Scientist: The surface our binder covers is a helix bearing both hydrophobic and acidic side chains, plus the loops nearby. It belongs to a carrier domain-containing protein from Streptomycetaceae.

The target sequence is: MLTELKQHVARRLGLTPEEVFDGRPLSAVLVASPTAINSIDLLDAFAGALADTGFDDDVELPTMTLDHTAEDVVQALGRQLAPTAS

The starting minibinder, 93 residues long, is: NLSPEEKRKEYLKLFKEIIAYLKESAEEMKRKYEEVLSRPDASKEEIEKYKFLFHFPDDVIDFINRKIKSGEVDESQARRTVLIHRYFLRMIQ

Backbone model:
Amino acid sequence: MLTELKQHVARRLGLTPEEVFDGRPLSAVLVASPTAINSIDLLDAFAGALADTGFDDDVELPTMTLDHTAEDVVQALGRQLAPTAS
Amino acid sequence: NLSPEEKRKEYLKLFKEIIAYLKESAEEMKRKYEEVLSRPDASKEEIEKYKFLFHFPDDVIDFINRKIKSGEVDESQARRTVLIHRYFLRMIQ
């Protein structure tokens, strides 16, 4: 489940999962991404990946800053997704 | 029973409402960031949070305007844009 989510995040950012989820801060991911112009494009990539994996508007985007890692965001989403709320 | 053109108008109305809210919020975020910077006891985490929020309204407005210009005014983009807007609303509580 989280593996599929990570794949969609990376795809939307124009990067490989290894490039996105390598422990560097989101600020570095933003710079590396050919598709993202600003931090909102990062949020949109995560939101789009949720839709790609079949989750609806009941999931909230987790609190993040550019000092957080992409892994931090996915783990926070995983905590919301682990108890299937449908 | 809305036609595709009527749906597009509703999504565009939603985007414009979000932009209007963000324009008003930008002034408040500027004040909050300046307030945090003036406090000697403000934590690094608090400063970074309001630094992020200081840029957020303008960045979302730019994002929405890019979607309007590219013609990406559809249900998928509207739902994601609402999620991003709700994220902002949670952060400023």
């Amino acid at each position: 489940m989280l593996t599929e989510l990570k794949q969609h995040v990376a795809r939307r950012l124009g990067l490989t999962p290894e490039e996105v989820f390598d422990g560097r801060p989101l600020s570095a991911v933003l710079v590396a991404s050919p598709t993202a112009i600003n931090s909102i494009d990062l949020l949109d990539a995560f939101a789009g990946a949720l839709a790609d994996t079949g989750f609806d508007d009941d999931v909230e985007l987790p609190t993040m800053t550019l000092d957080h890692t992409a892994e931090d965001v996915v783990q926070a989403l995983g905590r919301q997704l682990a108890p299937t709320a449908s | 029973n809305l036609s595709p053109e009527e749906k597009r108008k509703e999504y565009l109305k939603l985007f414009k409402e979000i932009i209007a809210y963000l324009k008003e919020s930008a002034e408040e975020m500027k004040r909050k960031y300046e307030e945090v910077l003036s406090r000697p006891d403000a934590s690094k985490e608090e400063i970074e949070k309001y630094k992020f929020l200081f840029h957020f309204p303008d960045d979302v407005i730019d994002f929405i305007n890019r979607k309007i210009k590219s013609g990406e005014v559809d249900e998928s983009q509207a739902r994601r844009t609402v999620l991003i807007h709700r994220y902002f609303l949670r952060m400023i509580q």

Colleague: The binder meets that surface with its second and third helices. Everything we say about structures and binding is computed, not measured.

Scientist: The first trial is Leu83Lys, in the binder's third helix, where the leucine touches the target's Leu61. Is the predicted effect on affinity positive, negative, or null?

Colleague: Positive, and this becomes the current lead. Lysine keeps that contact, reaches target Ala47, and hydrogen-bonds to the target backbone at Asp56 and Val59. Its carbon chain probably stands in for leucine while its amine adds polar bonds.

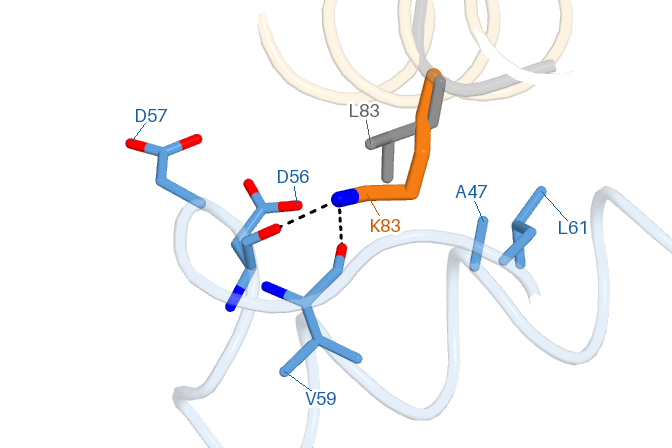
Leu83Lys, with the old side chain gray, the new one orange, and target Ala47, Asp56, Asp57, Val59 and Leu61 blue. Throughout, dashed lines are the polar contacts of just the one model drawn; the text follows the consensus of the predictions, so the two can differ.

Scientist: On the same helix, Arg79 forms a salt bridge with target Asp57. Does Arg79Lys hurt or help predicted binding?

Colleague: Neither, so arginine stays. Lysine loses the bridge and only grazes target Asp56, which suggests that the bridge contributes little.

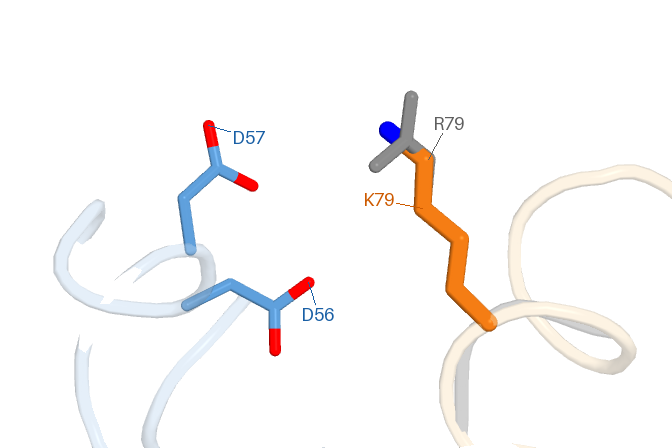
Arg79Lys beside target Asp56 and Asp57.

Scientist: The binder's neighboring Arg80 makes a salt bridge to target Asp44 and touches Ala47 and Gly48, though it lies near the target's positive Arg12. Which way should Arg80Leu shift affinity?

Colleague: Downward; predicted affinity drops sharply, and the current lead stands. Leucine touches only Ala47. The salt bridge goes, as do hydrogen bonds from binder Gln77 to target Asp44 and binder Asp59 to target Asn38. Pairing with Asp44 apparently outweighs any repulsion from Arg12.

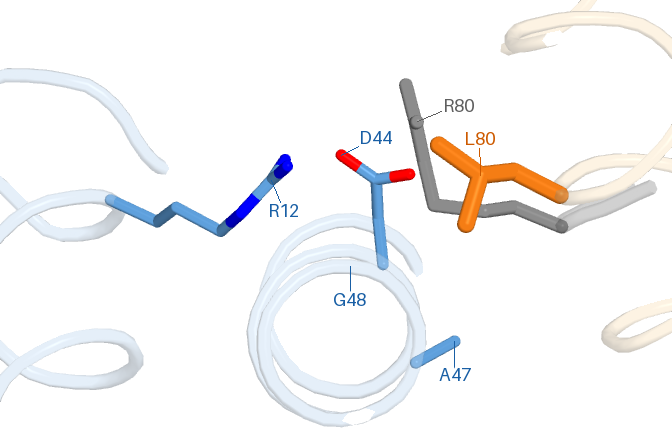
Arg80Leu with target Arg12, Asp44, Ala47 and Gly48.

Scientist: Arg79Leu removes the charge that pairs with target Asp57. Is the expected effect positive, negative, or null?

Colleague: Null, and the mutation is not kept. Leucine makes no lasting contact with the target, so this salt bridge again looks dispensable.

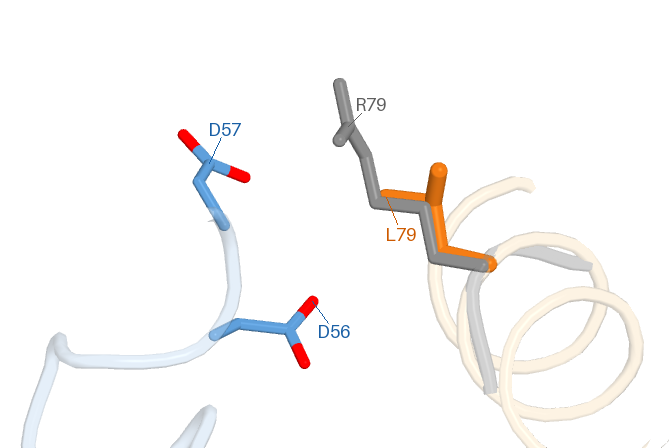
Arg79Leu near target Asp56 and Asp57.

Scientist: In the binder's second helix, Phe63 rests against target Ile40, Asp41 and Asp44. Does Phe63Tyr hurt or help?

Colleague: Neither, by prediction, so phenylalanine remains. Tyrosine still touches Ile40 and hydrogen-bonds to Asp44, but it leaves Asp41, and binder Gln77 loses its own bond to Asp44. One hydrogen bond may simply replace another.

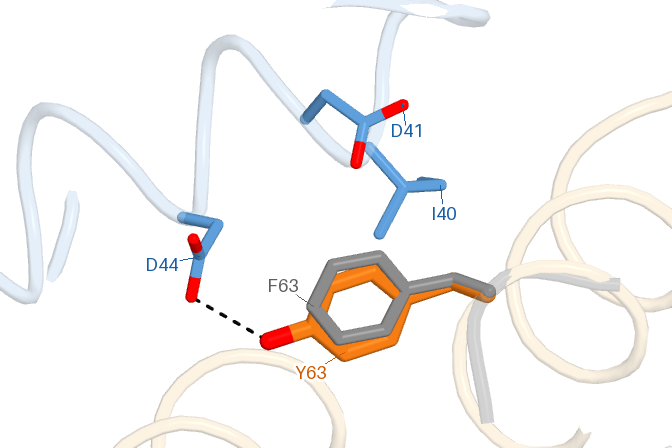
Phe63Tyr against target Ile40, Asp41 and Asp44.

Scientist: Arg86, in the binder's third helix, has a salt bridge to target Glu60. In which direction does Arg86Lys move predicted affinity?

Colleague: Neither direction, and the current lead is unchanged. Lysine finds no stable partner on the target. Binder Arg90 also pairs with Glu60, which may make the loss tolerable.

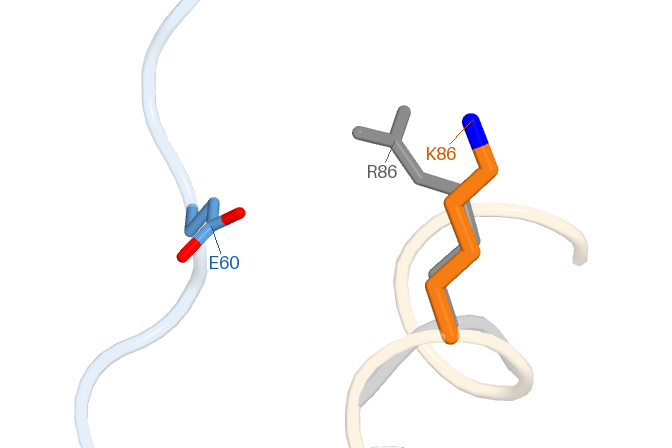
Arg86Lys beside target Glu60.

Scientist: Val60, in the binder's second helix, touches target Ile40. What is the predicted effect of Val60Met on affinity?

Colleague: Strongly positive, so Met60 joins Lys83 in the current lead. Methionine touches the same Ile40, but the surroundings adjust: binder Phe52 gains target Leu43 and Thr65, and binder Glu48 reaches Thr65, while binder Phe56 leaves Leu43. The longer side chain plausibly fills the space better and reseats the helix.

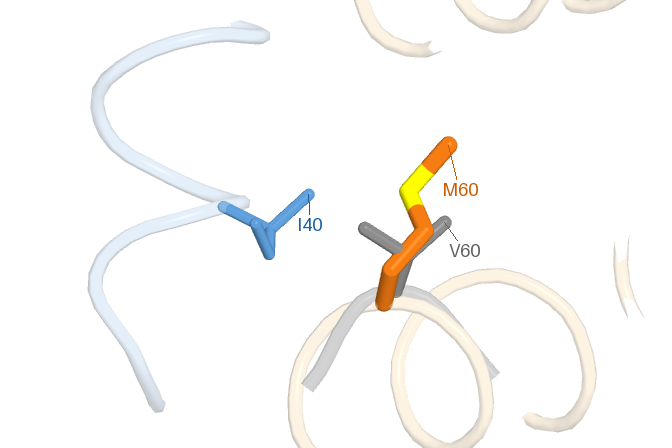
Val60Met against target Ile40.

Scientist: Ile84, in the binder's third helix, lies against target Ile40, Leu43 and Asp44. Does Ile84Arg hurt or help binding?

Colleague: It hurts predicted binding badly and is dropped. Arginine keeps those neighbors and even adds a salt bridge to Asp44, but binder Phe52 loses target Ser39, Thr65 and Leu66. A long, charged group among hydrophobic side chains probably disturbs the fit more than the bridge can repay.

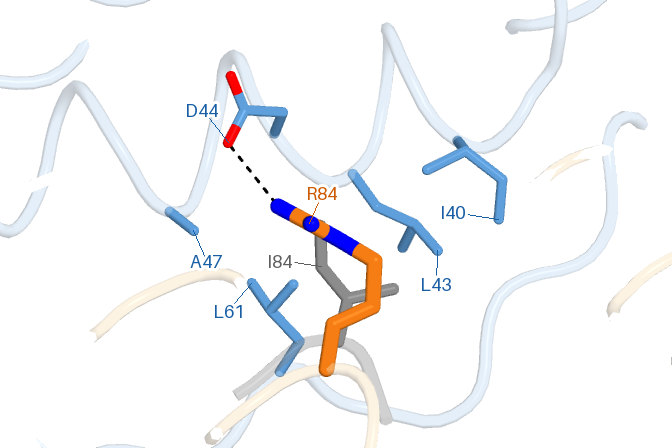
Ile84Arg among target Ile40, Leu43, Asp44, Ala47 and Leu61.

Scientist: Phe52, in the binder's second helix, now contacts target Ser39, Leu43, Met64, Thr65 and Leu66. Predict how Phe52Tyr shifts affinity.

Colleague: Downward; affinity is expected to drop, so phenylalanine stays. Tyrosine only brushes Ser39, Leu43 and Met64. Binder Glu48 loses target Thr65, although binder Phe56 regains Leu43. The added hydroxyl may lack room or a partner to replace the water it sheds.

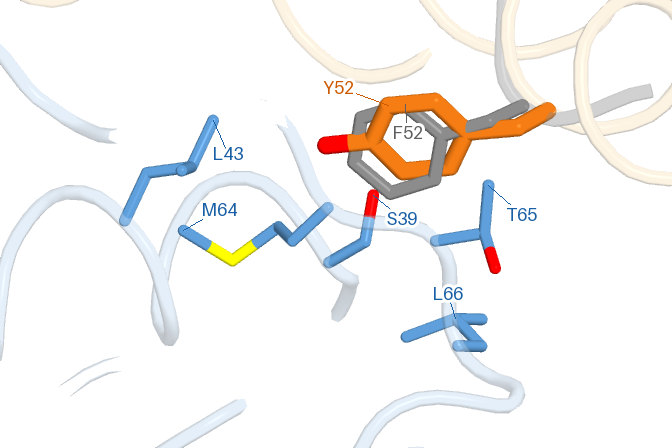
Phe52Tyr with target Ser39, Leu43, Met64, Thr65 and Leu66.

Scientist: One helical turn along, binder Phe56 touches target Ile40. Is the effect of Phe56Trp positive, negative, or null?

Colleague: Strongly negative in the predictions, and the current lead holds. Tryptophan reaches both Ile40 and Leu43 of the target, but binder Phe52 loses Leu43 and Thr65, and binder Asp59 loses Ile40. The bigger ring seems to gain contact by crowding out its neighbors.

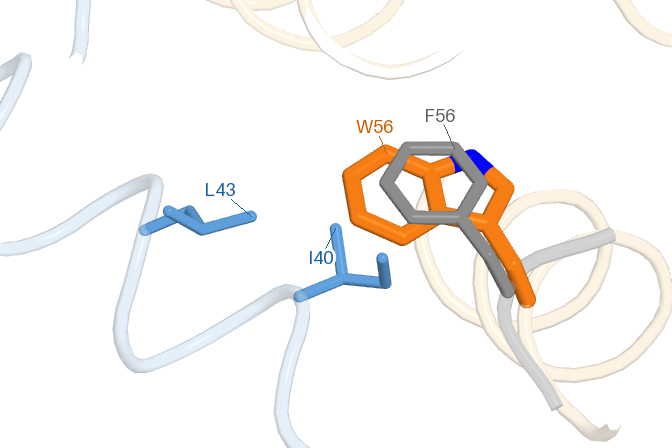
Phe56Trp against target Ile40 and Leu43.

Scientist: Met60Phe puts a ring where the binder's methionine meets target Ile40. Does that hurt or help modelled binding?

Colleague: Neither, so methionine is retained. Phenylalanine also touches Ile40, while contact with target Leu43 passes from binder Phe52 to Phe56. Either hydrophobic side chain, being larger than valine, appears to fill this space adequately.

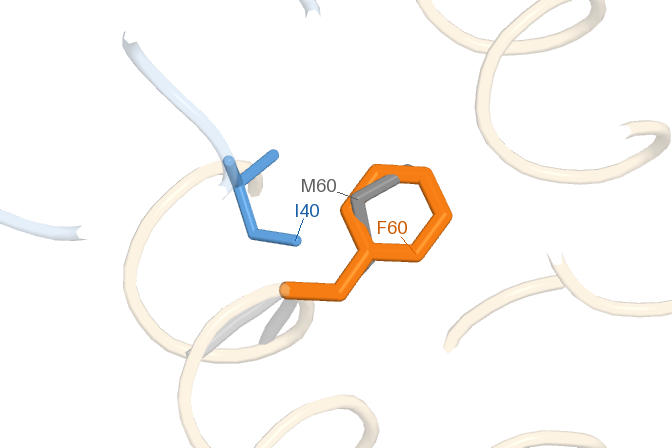
Met60Phe beside target Ile40.

Scientist: In the current lead, binder Arg80 pairs with target Asp44 and touches Ala47. Where does Arg80Lys send affinity?

Colleague: In neither direction; predicted affinity is about the same, and arginine stays. Lysine preserves the salt bridge and touches target Asp44, Ala47 and Gly48, still close to Arg12. Set beside the leucine trial, this suggests that positive charge matters more than its exact shape.

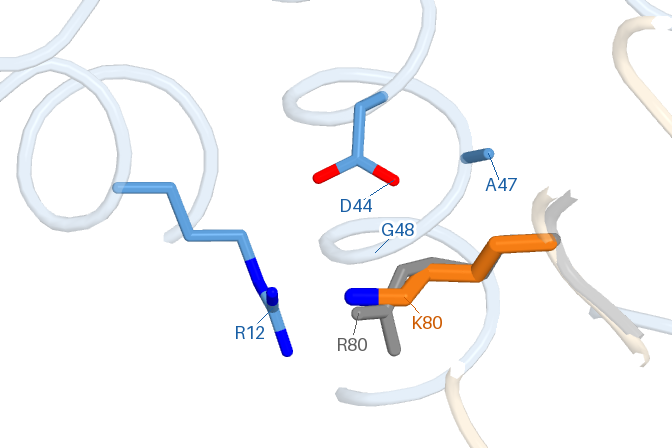
Arg80Lys with target Arg12, Asp44, Ala47 and Gly48.

Scientist: Arg80Trp replaces that same partner of target Asp44 with a large aromatic group. Is the computed effect positive, negative, or null?

Colleague: Negative by a wide margin, so it is set aside. Tryptophan touches target Ala47 and Leu50 but cannot form the bridge. Binder Phe52 also loses target Ser39 and Leu43, and binder Glu48 loses target Thr65. As with leucine, hydrophobic contact seems a poor substitute for the charge.

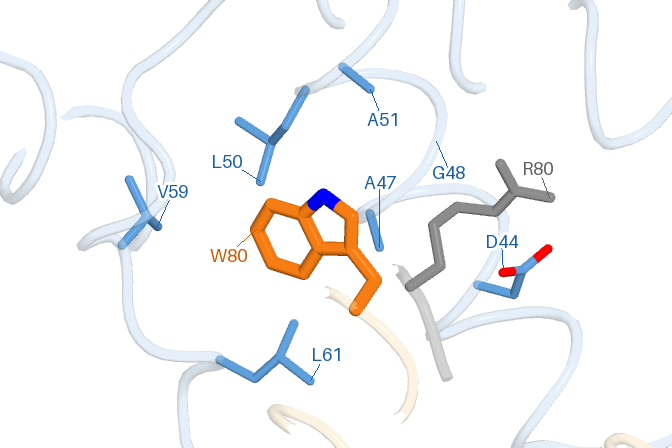
Arg80Trp near target Asp44, Ala47, Gly48 and Leu50.

Scientist: Tyr87, in the binder's third helix, lies against target Leu43, Leu61 and Pro62 and hydrogen-bonds to the backbone of Met64. Does Tyr87Leu hurt or help?

Colleague: It helps predicted binding and enters the current lead. Leucine gives up that hydrogen bond and touches target Leu43, Leu61 and Thr63. Elsewhere, hydrogen bonds form from binder Asp59 to target Ser39 and binder Asp62 to target Asn38, though binder Phe52 loses Ser39 and Leu43. A smaller hydrophobic residue may let the binder settle more favorably.

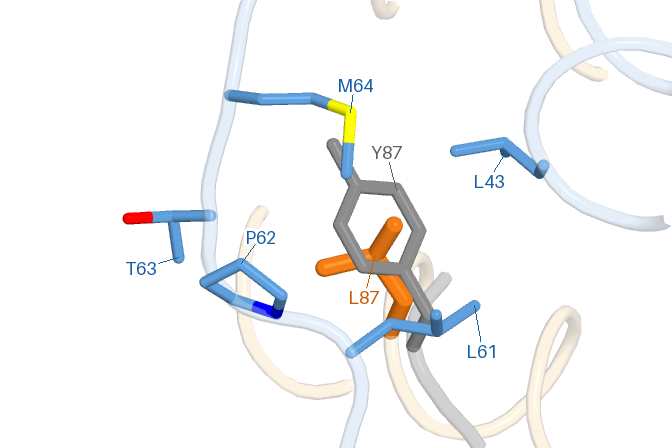
Tyr87Leu among target Leu43, Leu61, Pro62, Thr63 and Met64.

Scientist: With that leucine against target Leu43, Leu61 and Thr63, which way does Leu87Lys shift affinity?

Colleague: Downward; predicted affinity falls steeply, so leucine remains. Lysine hydrogen-bonds to Thr63 and the backbone of Leu61 but no longer touches Leu43. Binder Glu48 and Phe52 both lose target Thr65, and Glu48 also leaves target Asp67. Unlike binder position 83, this spot seems too hydrophobic for new polar bonds to pay for a charge.

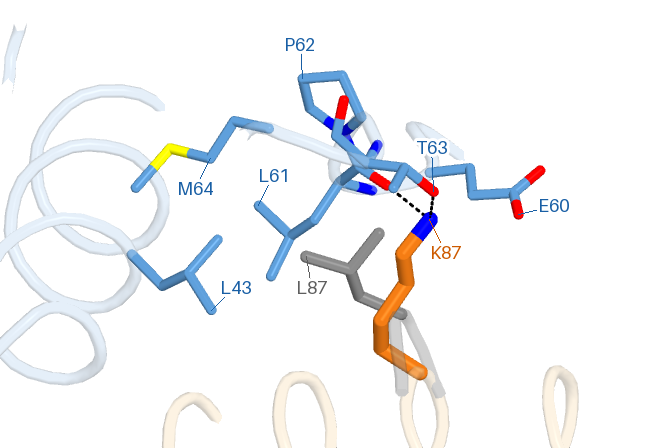
Leu87Lys with target Leu43, Glu60, Leu61, Pro62, Thr63 and Met64.

Scientist: Met91, near the end of the binder's third helix, touches target Thr63. Is the predicted effect of Met91Val positive, negative, or null?

Colleague: Negative, and methionine stays. Valine scarcely reaches Thr63. Binder Ile84 gains target Leu61, but binder Glu48 and Phe52 lose target Thr65, and Glu48 loses target Asp67. Valine is probably too short, and its branching near the backbone also suits helices less well.

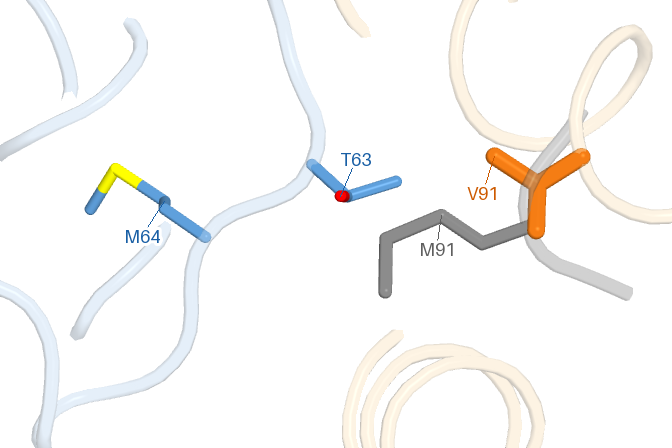
Met91Val beside target Thr63 and Met64.

Scientist: Which design comes out best overall?

Colleague: The one carrying Leu83Lys, Val60Met and Tyr87Leu. It is predicted to bind far better than the start, with a confidently modelled interface.

Its sequence is: NLSPEEKRKEYLKLFKEIIAYLKESAEEMKRKYEEVLSRPDASKEEIEKYKFLFHFPDDMIDFINRKIKSGEVDESQARRTVKIHRLFLRMIQ

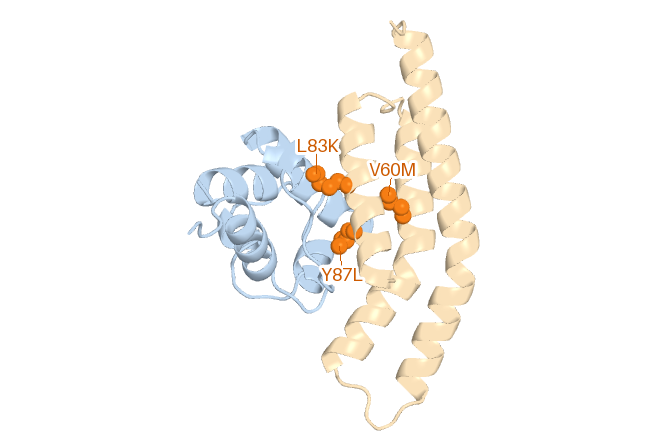
The final complex, with the target pale blue, the binder pale orange, and the side chains changed by Val60Met, Leu83Lys and Tyr87Leu as orange spheres.

Scientist: So what does this target want from a binder?

Colleague: The predictions favor a closely fitted hydrophobic center over target Ile40 and Leu43, supplied by binder Phe56, Met60, Phe63, Ile84 and Leu87. Size preferences are local: binder position 60 favors methionine or phenylalanine over valine, whereas 87 favors leucine over tyrosine. Binder Phe52 and Met91 extend the contact along the target loop from Thr63 to Leu66.

Around that center, they favor well-placed positive charges: arginine or lysine at binder position 80 for target Asp44, and lysine at 83 for the target backbone at Asp56 and Val59, with a salt bridge to Asp56 in the final model. The bridges from binder Arg79 and Arg86 each appear optional.

In the binder, the predictions argue against losing the charge at 80, putting positive charge at 84 or 87, adding a hydroxyl at 52, enlarging 56 to tryptophan, or shortening 91 to valine. Several of these make new contacts while others vanish elsewhere, so the favored side chain is one that suits its own spot and lets the rest of the interface stay seated.